Researcher: Which surface of the target, an 8-oxo-dGTP diphosphatase from Alteromonadaceae, does this 93-residue minibinder cover?

The target sequence: MIEVVAAVIKEDGLVYCFKKGQAKYDYLSNKFEFPGGKVEAGEDHRQALRREINEELLTDIDVGEHLLSVEHNYPDFSIRLHFYTCTILRPIGRLTEHTQLVELPTEQLLELDWLPADVPAVNFLLKNAIAQ

The starting binder: MVDVEVKIVAETDEYVDVRFKTPAEAVNLSMLQDVADRLRSKQLHPILIIGIRPTTVTVRLSKEEFERHGGDPEVLKKLYERALREVMEARSQ

Co-folded model of the target and the binder:
């Protein structure tokens, strides 16, 4: 089981959604995700998330609340994915791993083609927006 | 003919951000994603951020890439309009 962290970033009422480019497995390619990556030895979740976001977006984040964790079985590997709210501390410098950034109101998130493991987080955000 | 607006929305020593706005009745999010992909694959090499919102696409260009297109937003608008037209034609099949 691979331990993965992901950043749910919201700015000015818009959720930041990132489209993966070509990945090792085609079923991961060209789909949307919340950015993040594997937790490495010696890191806690927040350290891993700050590192991954700095590498992938060339920016700094403040890691807020844990939202949810999911386990997902892909054909070639399995992950335990931990979602955290995050605040961008400076403008995104570059997308080093992604091909698009799409900024949407929460109610429009399901218009995107999400990686299966990220869909529970999208539904979680929608449920909380509707409850408001 | 679709009335596209183009605007430089940021300019620094390192880059220029150019925003294209398409009338809401003419596009949807899926179309804008396709337009952004076609811009990227054809002639425009944005530094790396394509910001897509419900009616706008924003690209960040290096100063060099901006100048390669004459430093002229109207040239960039024509590239966007061509990409948009191609997406519309592809979807009408």
């Amino acid at each position: 089981m691979i331990e993965v962290v992901a950043a749910v970033i919201k700015e000015d009422g818009l959720v930041y959604c990132f489209k993966k480019g070509q990945a090792k497995y085609d079923y991961l390619s060209n789909k949307f995700e919340f950015p993040g990556g594997k937790v490495e030895a010696g890191e806690d979740h927040r350290q891993a998330l700050r590192r991954e976001i700095n590498e992938e977006l060339l920016t700094d984040i403040d890691v807020g609340e844990h939202l949810l964790s999911v386990e997902h079985n892909y054909p070639d590997f399995s992950i335990r994915l931990h979602f955290y709210t995050c605040t961008i501390l400076r403008p995104i410098g570059r997308l080093t791993e992604h091909t698009q950034l799409v900024e949407l109101p929460t109610e429009q998130l399901l218009e995107l083609d999400w990686l299966p493991a990220d869909v529970p987080a999208v539904n979680f955000l929608l449920k909380n927006a509707i409850a408001q | 003919m679709v009335d596209v607006e183009v605007k430089i929305v940021a300019e620094t020593d390192e880059y220029v951000d150019v925003r294209f706005k398409t009338p809401a009745e003419a596009v949807n999010l899926s179309m804008l994603q396709d337009v952004a992909d076609r811009l990227r694959s054809k002639q425009l090499h944005p530094i790396l951020i394509i910001g897509i919102r419900p009616t706008t696409v924003t690209v960040r260009l290096s100063k060099e890439e901006f100048e390669r297109h004459g430093g002229d937003p109207e040239v960039l608008k024509k590239l966007y309009e061509r990409a948009l037209r191609e997406v519309m034609e592809a979807r009408s099949q």

Modeller: It covers an exposed strand, target residues T99 to L104, and the neighbouring strands and loops. The binder's third strand pairs with that strand, and its first helix lies alongside. All structures and binding outcomes here are computed, not measured.

Researcher: Is the design with D37->E, in the binder's first helix, an improvement over the starting sequence?

Modeller: No, it is a predicted step backward. D37 forms a salt bridge with target K19 and a hydrogen bond to target Q100. Glutamate keeps the charge but yields no reliable complex, perhaps because its extra carbon misplaces the carboxylate.

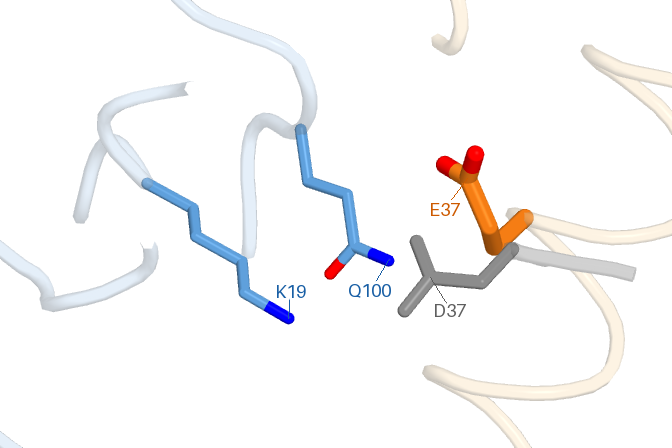
D37->E near target K19 and Q100, with the old side chain gray, the new one orange and target residues blue. Only one of the repeated predictions is pictured each time, with dashes for its possible hydrogen bonds; the discussion ignores those that don't recur across predictions.

Researcher: Does Q33->H, in the same helix, weaken the interaction?

Modeller: Yes, greatly, in the prediction. Q33 rests against target F32 and Q100, with a backbone hydrogen bond to the latter. With histidine the binder's placement is uncertain; a rigid ring may fit poorly here.

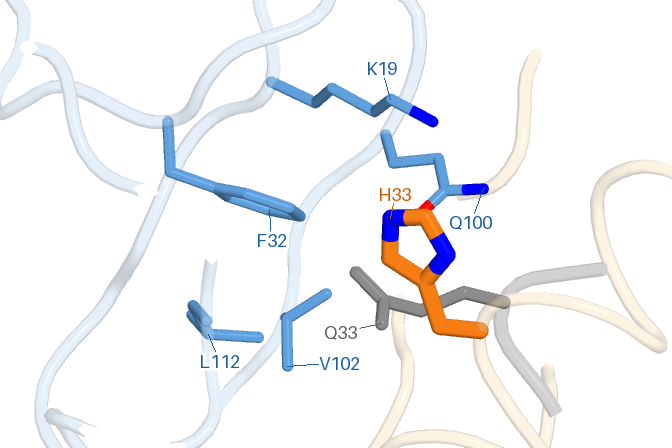
Q33->H with target F32, Q100 and V102.

Researcher: Does I52->D, in the third strand, strengthen the binder's hold?

Modeller: No, predicted binding gets much weaker. I52 lies against target Q100 and V102 while its backbone pairs with L101 and E103. Aspartate gives no dependable pose, plausibly because it puts a charge where hydrophobic packing supports the strand pairing.

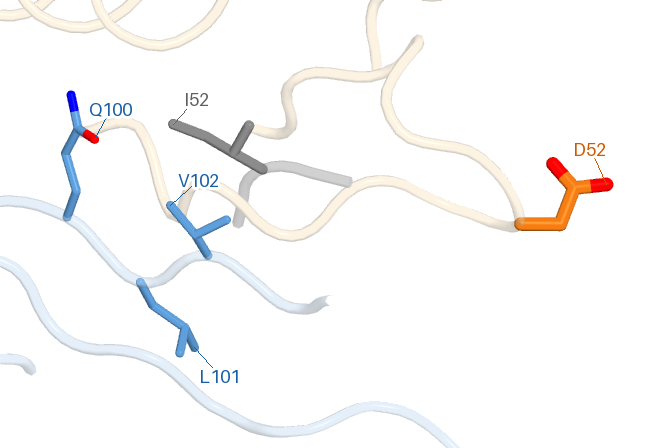
I52->D, laid onto the earlier design's pose, with target Q100, L101 and V102.

Researcher: Tighter or looser binding after R40->K, in the first helix?

Modeller: Looser, as modelled. R40 leans on target T99 and hydrogen-bonds to its backbone, whereas lysine hardly reaches it. Binder Q33 gains a hydrogen bond to target Q100, but the salt bridge from D37 to target K19 disappears. Positive charge alone seems insufficient.

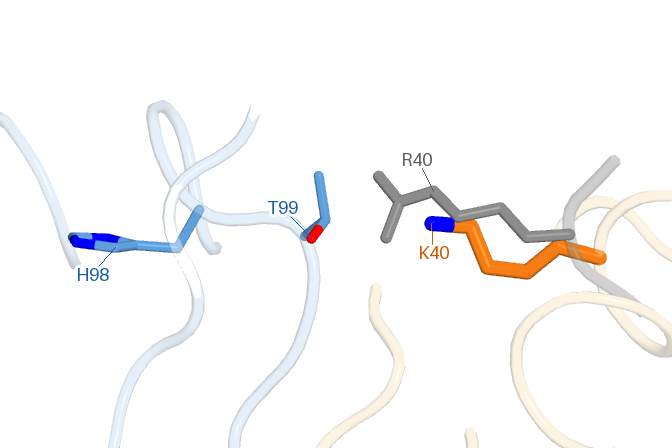
R40->K beside target H98 and T99.

Researcher: Does R53->L, in the third strand, improve on the parent sequence?

Modeller: No, it is a large predicted step backward. R53 contacts target L14 and forms a salt bridge with target E103. Leucine cannot pair with that acid, which may contribute to the lack of a convincing complex.

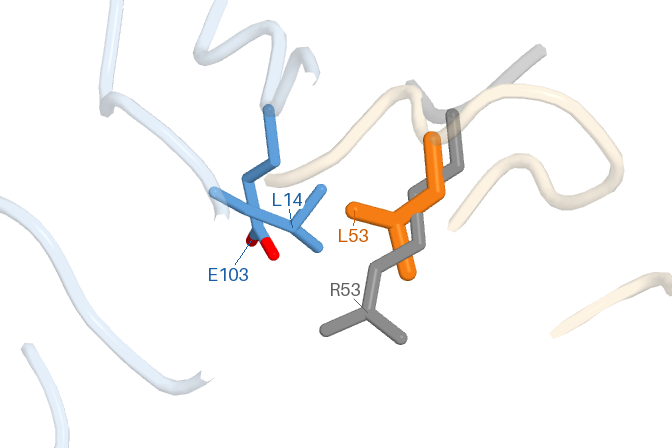
R53->L beside target L14 and E103.

Researcher: Does I52->L weaken the interaction?

Modeller: Yes, the predicted loss is large, and no trustworthy pose replaces isoleucine's fit against target Q100 and V102. Leucine is about as hydrophobic, so shape probably matters: isoleucine branches at its beta carbon, which suits strands, and neither leucine nor aspartate does.

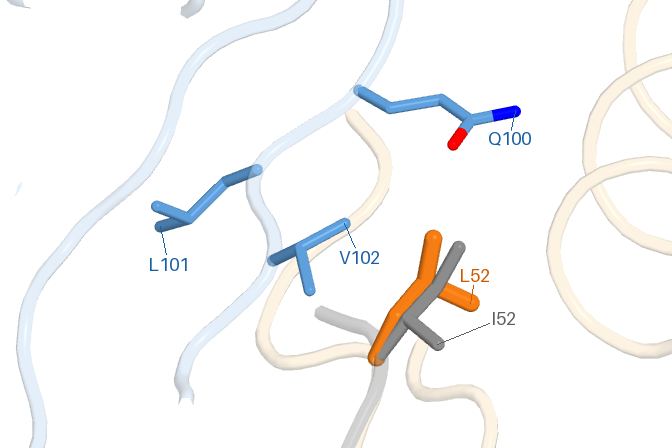
I52->L with target Q100, L101 and V102.

Researcher: Does L29->A, in the first helix, strengthen the hold?

Modeller: No, computed binding is far weaker. L29 nestles against target L104 and L112. The alanine design has no well-defined placement, and a methyl group is presumably too small to cover that hydrophobic patch.

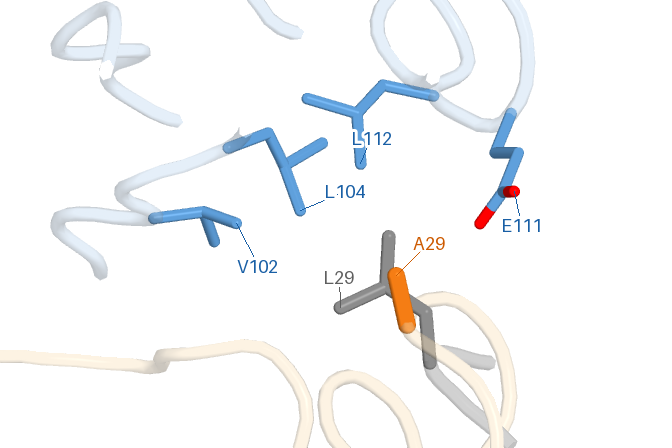
L29->A near target V102, L104 and L112.

Researcher: Tighter or looser after R40->A?

Modeller: Looser, by prediction, with the binding arrangement left in doubt. Alanine offers neither arginine's reach to target T99 nor its hydrogen-bonding tip. Together with the lysine result, this suggests the long guanidinium-bearing chain is useful.

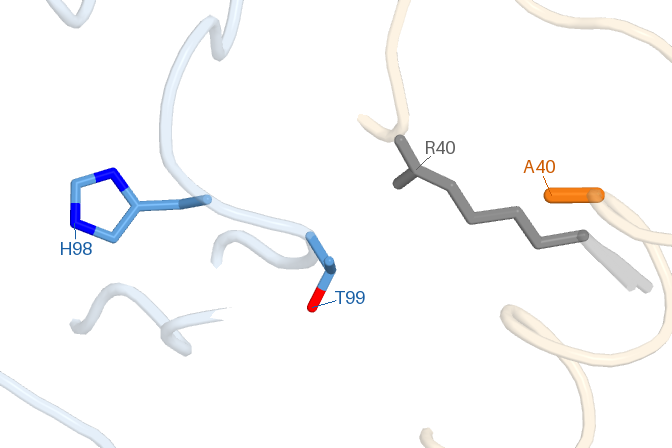
R40->A beside target H98 and T99.

Researcher: Is the L29->K design an improvement?

Modeller: No, it is predicted to be far worse, and its pose is unresolved. Lysine has length, but brings a charge to where leucine meets target L104 and L112. This position appears to need nonpolar bulk.

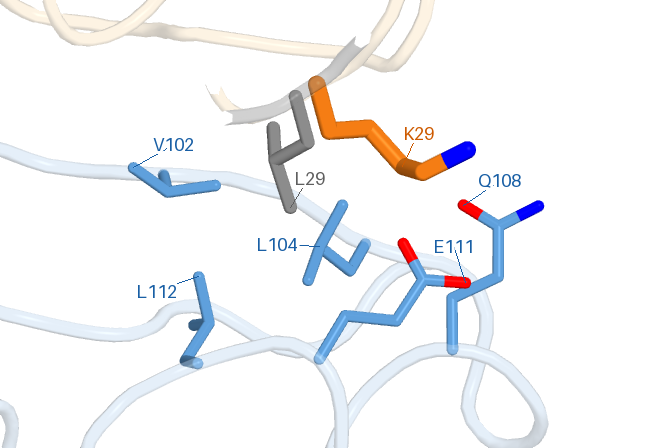
L29->K near target L104, E111 and L112.

Researcher: Does Q33->K weaken the interaction?

Modeller: Yes, sharply, according to the prediction. Glutamine's contacts with target F32 and Q100 give way to an uncertain complex. A charged amine may be hard to accommodate beside the phenylalanine ring. The starting sequence is still the parent.

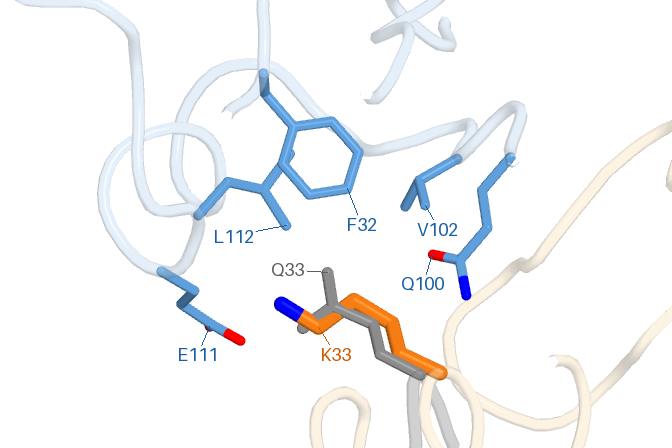
Q33->K with target F32, Q100 and V102.

Researcher: Does L48->Q, in the third strand, strengthen the hold?

Modeller: Yes, predicted binding is much stronger, and this becomes the parent sequence. Leucine only grazes target R94 and L95. Glutamine settles against L95 and hydrogen-bonds to its backbone, likely providing an anchor that leucine's side chain cannot.

The neighbours shift too. Binder I49 now contacts target Q100 and takes over from I50 in pairing with the L101 backbone. I49 leaves target I92, and binder L29 leaves target L112. The gain may partly reflect this reseating.

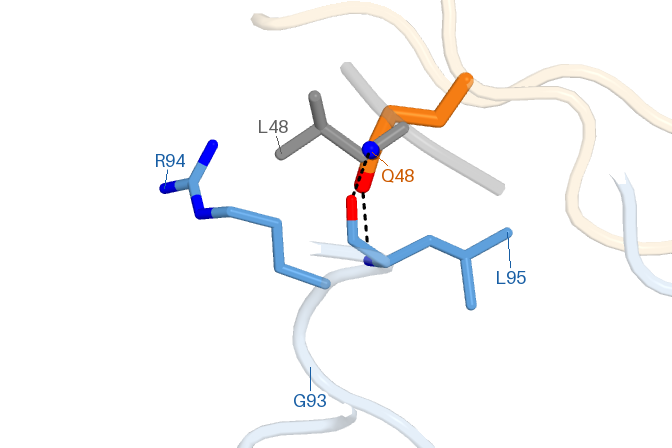
L48->Q beside target G93, R94 and L95.

Researcher: Tighter or looser after Q33->I on that parent?

Modeller: Tighter, as predicted, so the parent sequence now carries both substitutions. Isoleucine keeps the contact with target F32 and the backbone hydrogen bond to Q100, while trading packing against Q100 for V102. Binder L29 also regains target L112. A compact nonpolar side chain seems to suit this spot better than glutamine, histidine or lysine.

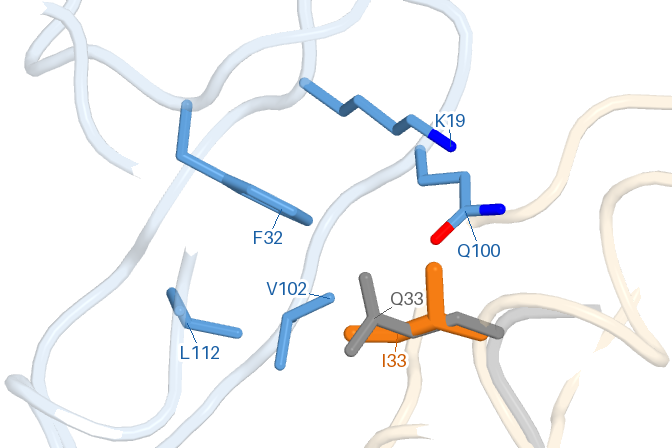
Q33->I with target F32, Q100 and V102.

Researcher: Is R53->K an improvement over this parent?

Modeller: No, it is a computed step backward. Lysine still lies against target L14 and E103, but the salt bridge is gone. Arginine's longer, forked end probably meets the carboxylate more easily.

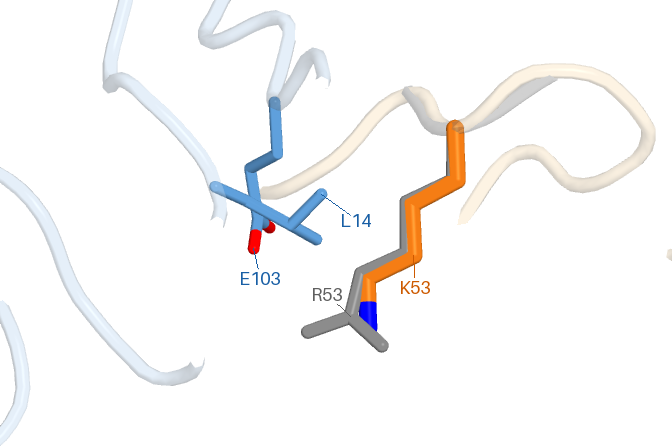
R53->K beside target L14 and E103.

Researcher: Does R53->S weaken the interaction?

Modeller: Yes, the modelled interaction weakens. Serine loses target L14 and the salt bridge, only skimming E103, and binder L29 slips off target L112. None of the three replacements shows arginine's ion pair, which points to its importance.

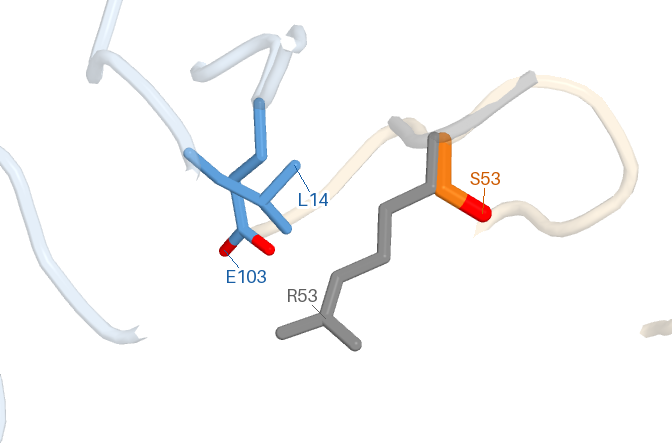
R53->S beside target L14 and E103.

Researcher: Does I49->N, in the third strand, strengthen the hold?

Modeller: No, binding is expected to be much weaker. I49 presses on target Q100 and pairs with the L101 backbone; asparagine keeps only glancing contacts. Binder R40 gains a hydrogen bond to the target's T99 backbone and Q48 gains contact with target R94, apparently without compensating. Asparagine's low preference for strands may loosen the pairing.

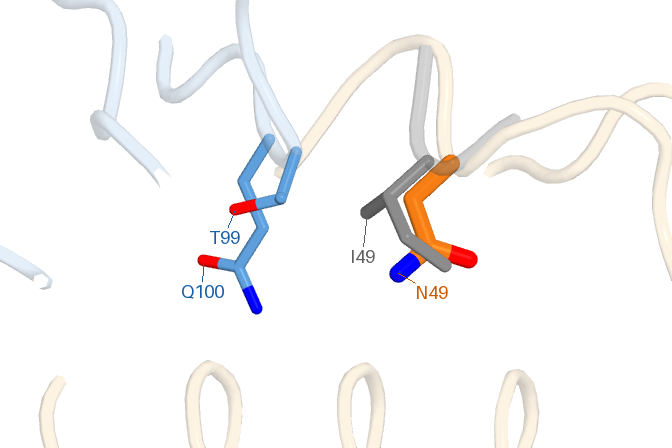
I49->N beside target T99 and Q100.

Researcher: Tighter or looser after I50->T, next along that strand?

Modeller: Much looser, in the prediction. Both residues merely brush target L101 and E103, and binder L29 even gains contact with target E111. The contacts do not explain this loss.

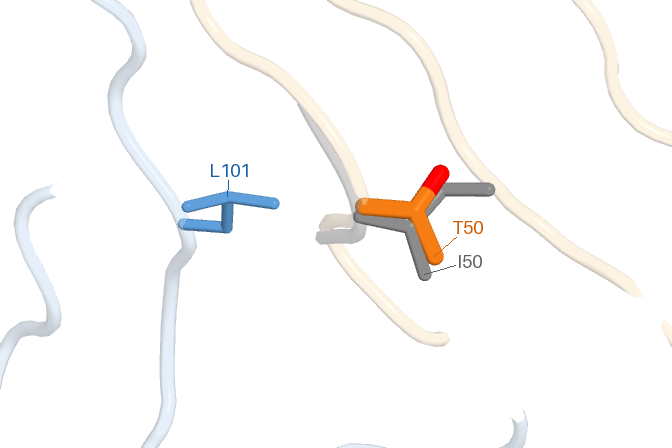
I50->T beside target L101.

Researcher: Which design comes out best overall?

Modeller: The one with L48->Q and Q33->I. It has a confidently modelled interface and is predicted to bind far better than the start.

Its sequence: MVDVEVKIVAETDEYVDVRFKTPAEAVNLSMLIDVADRLRSKQLHPIQIIGIRPTTVTVRLSKEEFERHGGDPEVLKKLYERALREVMEARSQ

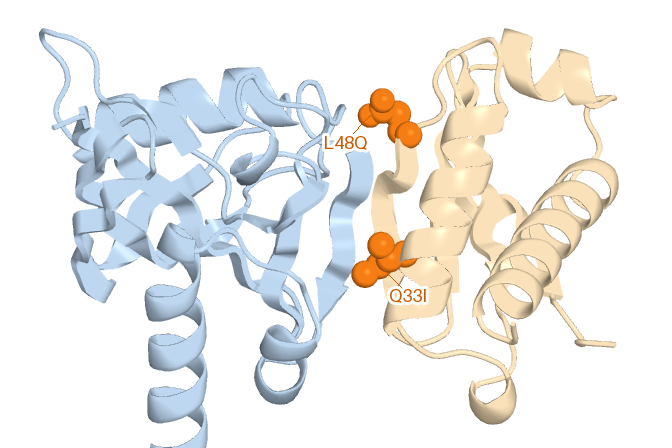
The final complex, with the target pale blue, the binder pale orange and the side chains that differ from the start as orange spheres.

Researcher: What does this target want from a binder?

Modeller: The predictions favor a binder strand paired with the backbone of target L101 and E103, with isoleucine at binder positions 49 and 52, and also at 50 for reasons that remain unclear. From the helix, they favor nonpolar side chains: L29 against target L104 and L112, and I33 against target F32 and V102.

Around these, they favor polar groups of the right reach: binder Q48 to the target's L95 backbone, D37 to K19 and Q100, R53 to E103, and R40 lying against T99. Binder R60 also hydrogen-bonds to the target's G93 backbone, though no substitution tests it.

They disfavor charge at binder positions 29, 33 and 52, histidine at 33, small polar residues at 49 and 50, and trimming 29, 40 or 53. Even conservative swaps, such as glutamate at 37, leucine at 52 and lysine for arginine at 40 or 53, lower predicted binding.